The target is the crossover junction endodeoxyribonuclease RuvC from Alphaproteobacteria.

Target sequence: MAKIILGIDPGLLHTGWAIIESAGQTRKYISSGVILPKVKDPLEVRLTRIFNEIIKVCETFRPDECAIEITFVNNNPTSTLLLGHARAAAIVAVGTKKIPIFEIQPNVIKKAITGSGHADKSQITSMLKILLPNAKPQTTDEADAIAIALAHSNIIRY

Starting nanobody, numbered sequentially along the chain: QVQLVESGGGLVQAGGSLRLSCGASGTISRIFIMGWYRQASGKQRELVASINILGIRYYADSVKGRFTISRDNAKNTVYLQMNSLKPEDTAVYYCKAIIPIGGGFRLYWGQGTQVTVSS

All the structures and binding outcomes here are computed predictions, and none has been measured.

The first trial is F105D, in the binder's CDR3. F105 pairs its backbone with target R27 and rests its ring against R27, L131, L132 and L150. With F105D, predicted binding goes down, and the starting design remains the parent sequence, the one on which further mutations are made. The variant cannot be placed reliably, probably because a carboxylate is costly to bury among leucines.

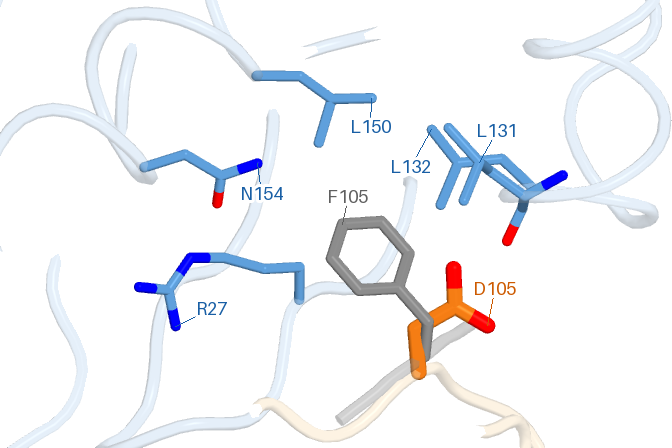
F105D laid onto the parent's pose, with the old side chain gray, the new one orange, and target R27, L131, L132 and L150 blue. Throughout, dashed lines are the polar contacts of just the one model drawn; the text goes by what most predictions agree on, which may be fewer bonds.

F105M offers the same leucine patch a flexible hydrophobic side chain. When it is introduced into the parent sequence, modelled binding is weakened. Again no dependable pose emerges, which suggests that the site needs the phenyl ring's shape as well as its hydrophobicity.

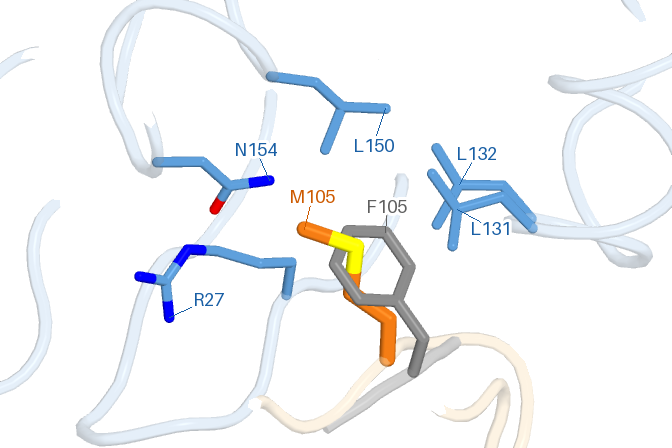
F105M beside target R27, L131, L132 and L150.

F32W enlarges a CDR1 ring that lies against target I130 and L131. On this prediction, the mutation would make binding weaker, so F32 stays. The binder's position becomes uncertain, and the indole may simply be too bulky for this face of the helix.

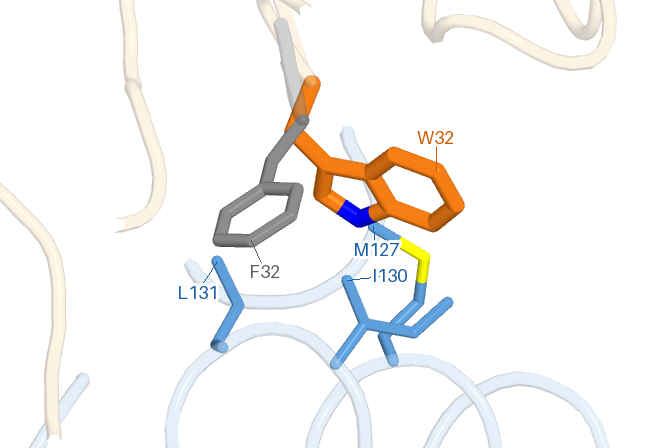
F32W with target M127, I130 and L131.

L107G removes a CDR3 side chain that leans on target Q25, at a position whose backbone also hydrogen-bonds to that residue. As long as L107G is included, the binder is expected to outbind the parent sequence, and it is carried forward. The backbone bond survives. Binder I33 now reaches target I156, and binder L47 and Y58 reach Y158, while S50 loses its bond to target G115 and Y58 leaves S116. Glycine may let the nanobody settle toward the target's C-terminal end.

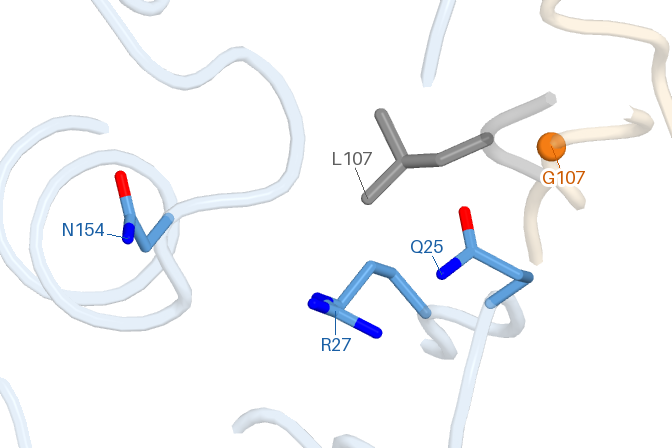
L107G near target Q25, R27 and N154.

N52H+G103E changes two loops together. In CDR2, N52 hydrogen-bonds to the backbone of target T114 and touches M127; in CDR3, G103 pairs its backbone with target Y29. The combination is worth a look because it severely impairs predicted binding, and it is dropped. There is no reliable pose. Either larger side chain could disrupt a close approach to the target's backbone, but their effects cannot be separated.

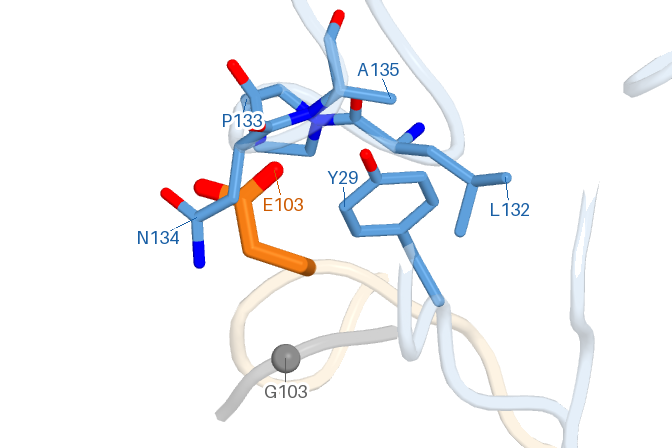
G103E laid onto the parent's pose, with target Y29, L132, P133 and N134.

L54I moves the branch point of a CDR2 side chain that contacts target S126, M127 and I130. Think of it as neutral for predicted binding; the parent sequence keeps leucine. Isoleucine touches Q123 and M127, while neighbouring binder I53 loses M127. This looks like an even exchange of packing along the same helix.

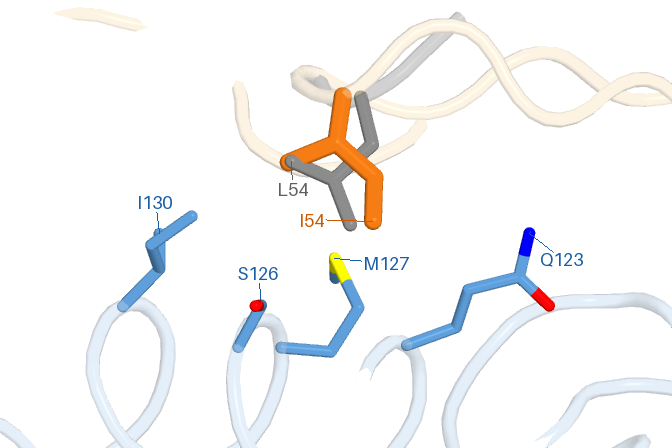
L54I against target Q123, S126, M127 and I130.

S50T adds a methyl group to a CDR2 serine that now has no consistent partner on the target. Computed binding goes up, and S50T joins the parent sequence. Threonine just grazes target Y158, while binder I53 and I101 lose touch with target M127 and T26, respectively. The methyl may fill a small gap, though so faint a contact hardly explains the gain.

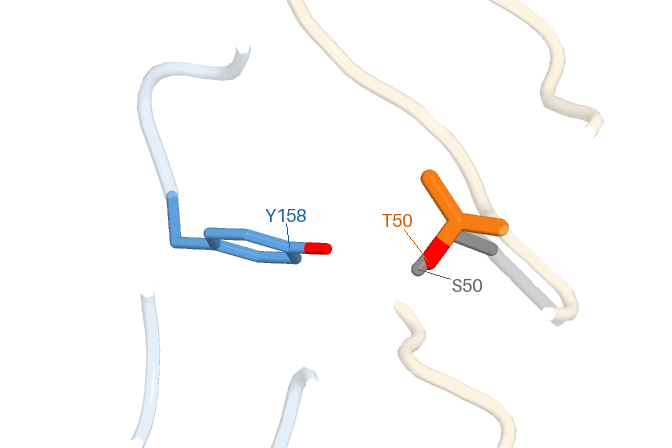
S50T beside target Y158.

K96R alters the base of CDR3, where lysine hydrogen-bonds to target Q25 and the backbone of I155. When arginine goes into the parent sequence, predicted binding is weakened, so lysine stays. The hydrogen bonds persist, binder I98 gains target I156, and binder I101 loses target K28. These contacts do not clearly account for the decline.

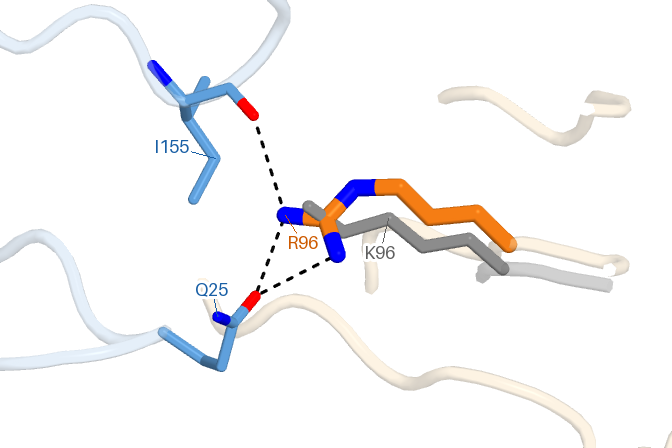
K96R with target Q25 and I155.

F32M+T50I replaces both the ring on target I130 and L131 and the threonine that brushes Y158. On this prediction, the pair would make binding much weaker, and neither is kept. The complex has no well-defined arrangement. A floppier side chain at 32 or a larger one with no hydroxyl at 50 could be responsible.

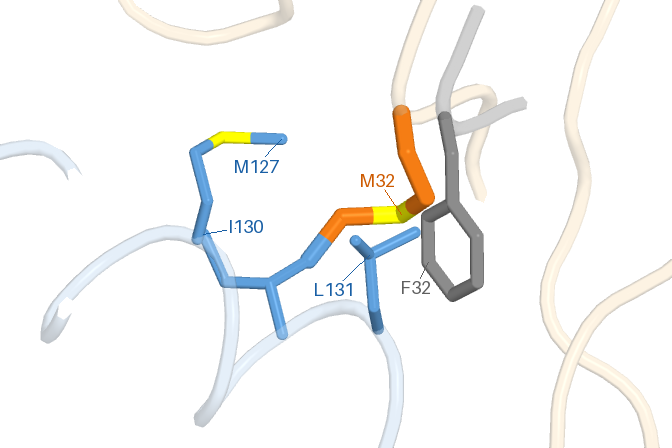
F32M near target M127, I130 and L131.

F105W enlarges the ring that now sits among target R27, L131, L132, L150 and I155. As long as it carries F105W, the binder is predicted to fall far short of the parent sequence. Tryptophan keeps those partners, adds K28 and Y29, and hydrogen-bonds to the L131 backbone. Despite other new contacts, however, binder L47 and Y58 both come off target Y158, and I101 leaves target K28. Accommodating the indole may shift the whole nanobody, so richer local contacts need not mean a better interface.

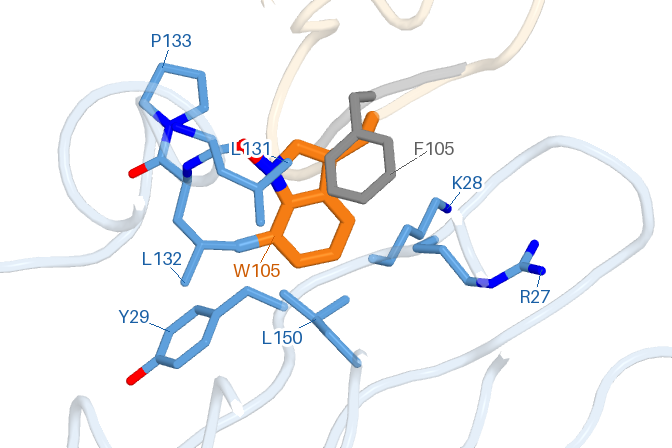
F105W among target R27, K28, Y29, L131, L132 and L150.

G107L restores the original leucine where glycine makes only a backbone bond to target Q25. The reversion is instructive because it sharply impairs modelled binding. Leucine presses on target Q25 and I155, the partners of binder K96, and the lysine loses its bond to Q25. A side chain here seems to crowd that polar contact, and glycine is retained.

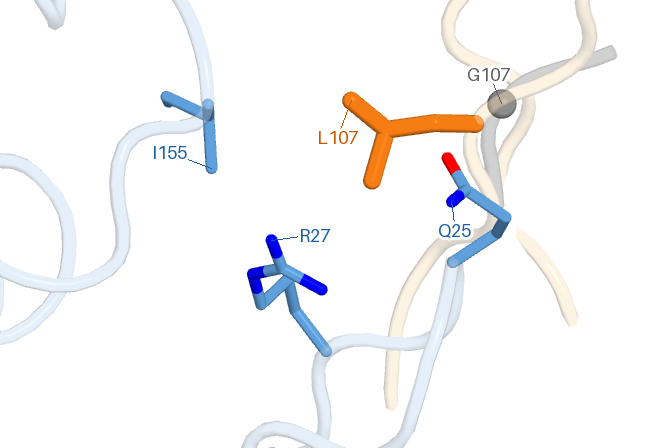
G107L with target Q25, R27 and I155.

G103P puts a rigid ring at the CDR3 glycine that pairs with the backbone of target Y29. Think of it as a major downgrade to predicted binding. Proline keeps that bond and touches target K28, but binder I101 loses K28, and binder I56 and Y58 lose target T114 and K111. Its restricted backbone may reshape the loop enough to disturb CDR2's seating too.

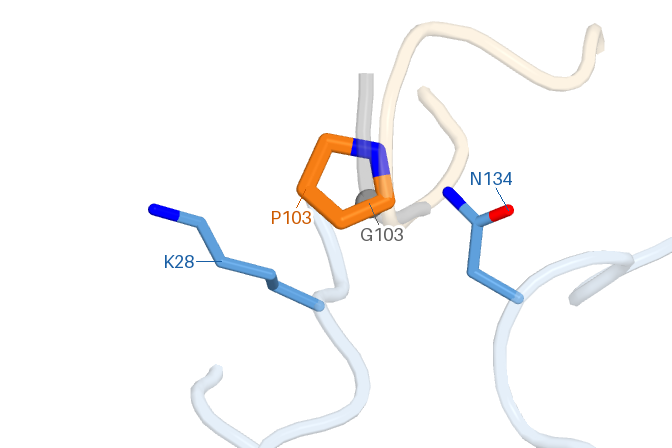
G103P beside target K28 and N134.

G102E adds an acidic side chain at the adjacent glycine, which only skims target K28. Here predicted binding goes up, and G102E enters the parent sequence. Glutamate still hardly meets K28, though binder I101 regains target T26. Attraction to the nearby lysine or a less mobile loop could help, but no salt bridge is evident.

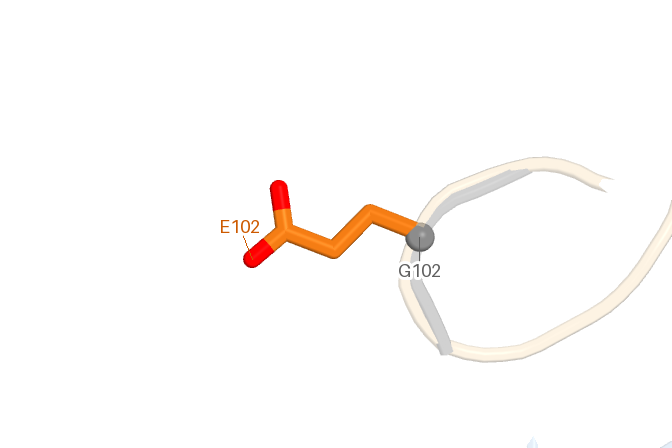
G102E, with no target residue close enough to be drawn.

G107Q tries a polar side chain on the glycine bonded to the backbone of target Q25. When it is introduced into the parent sequence, computed binding is greatly weakened. Glutamine adds a hydrogen bond to Q25 and lies against Q25 and I155, while contacts elsewhere reshuffle, including the loss of binder I33 from target I156. Since leucine also does worse than glycine, the likely problem is bulk or backbone freedom rather than polarity.

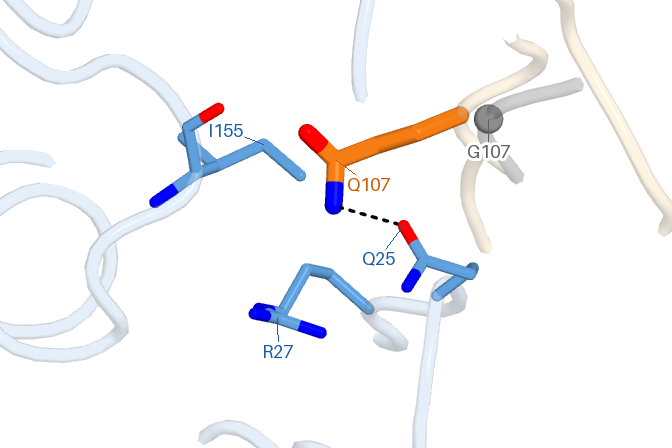
G107Q near target Q25, R27 and I155.

N52L swaps an amide for a hydrocarbon of similar size, where asparagine bonds to the target T114 backbone and contacts M127. On this prediction, N52L would make binding far weaker, and it is discarded. No trustworthy pose remains. Leucine's side chain cannot hydrogen-bond, which suggests that the asparagine is a precisely placed anchor for CDR2.

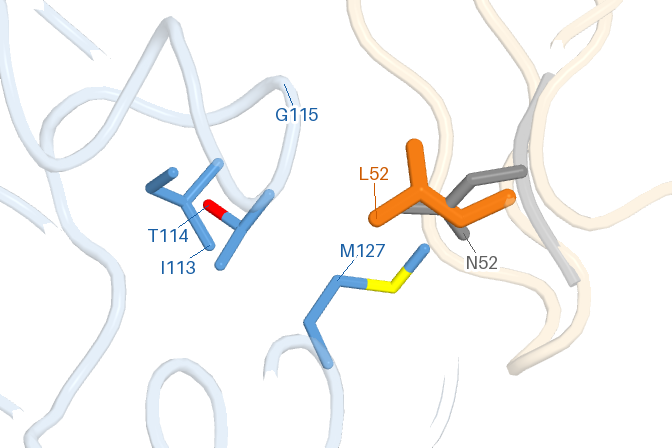
N52L with target I113, T114, G115 and M127.

I53W enlarges a CDR2 residue that touches target I130. With I53W included, the binder is expected to underperform the parent sequence by a wide margin. Tryptophan spans M127 and I130, but binder L54 loses I130. The indole may compete with its neighbour for the helix surface, although that small change scarcely explains so large a drop.

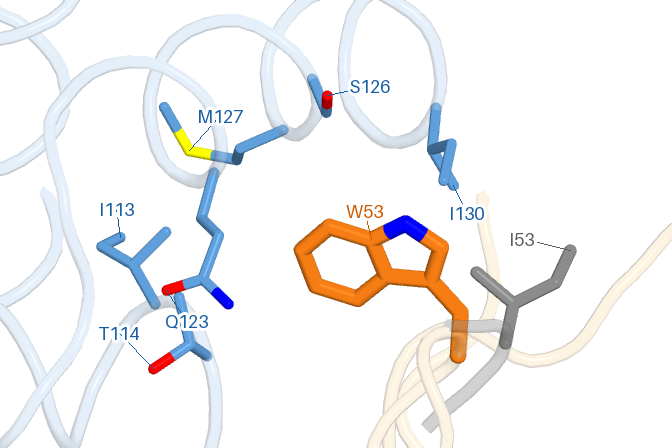
I53W beside target Q123, S126, M127 and I130.

F32L+L54I trims the ring on target I130 and L131 and revisits the leucine on S126, M127 and I130. The pair deserves a look because it improves predicted binding, and both are kept. L32 holds the same partners, I54 moves to Q123 and M127, and binder I33 and I56 gain target M127 and G115, respectively. A smaller residue at 32 may let both loops sit closer. L54I alone was neutral, but on an earlier parent sequence, so the gain cannot be assigned firmly to F32L.

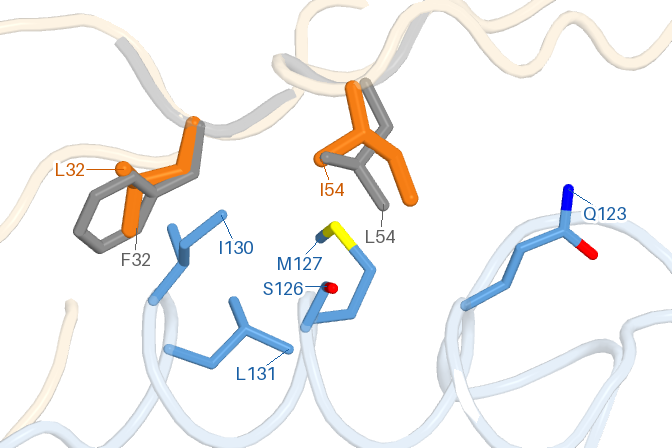
F32L+L54I against target Q123, S126, M127, I130 and L131.

The best design overall carries F32L+S50T+L54I+G102E+L107G. It is predicted to bind far better than the starting nanobody, with a confidently modelled interface.

Final sequence: QVQLVESGGGLVQAGGSLRLSCGASGTISRILIMGWYRQASGKQRELVATINIIGIRYYADSVKGRFTISRDNAKNTVYLQMNSLKPEDTAVYYCKAIIPIEGGFRGYWGQGTQVTVSS

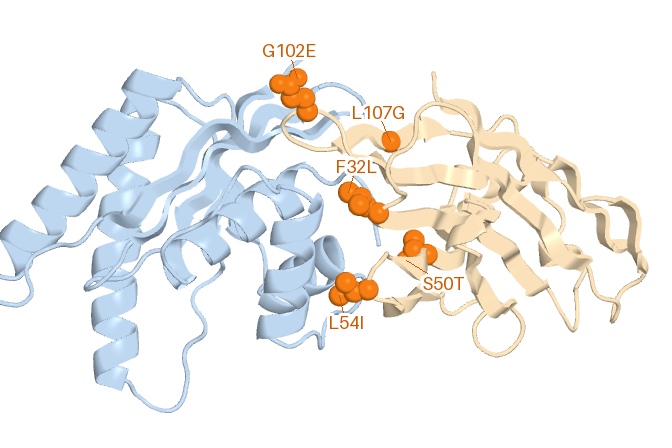
The final complex, with the target pale blue, the binder pale orange, and side chains that differ from the start as orange spheres.

Against this target, the predictions favor a CDR3 that pairs backbone to backbone with target Y29, R27 and Q25 through binder G103, F105 and G107. Phenylalanine at 105 suits the patch formed by target L131, L132 and L150 better than aspartate, methionine or tryptophan. Glycine is preferred at 103 and 107, lysine over arginine at 96, and glutamate over glycine at 102.

Along the target helix bearing M127 and I130, they favor medium-sized aliphatic side chains at binder 32, 33, 53 and 54, with N52 bonding to the target T114 backbone. Binder L47, T50 and Y58 gather around target Y158. The changes to avoid are tryptophan at 32, 53 or 105, loss of the amide at 52, proline at 103 and bulk at 107, even where the new side chain makes additional contacts of its own.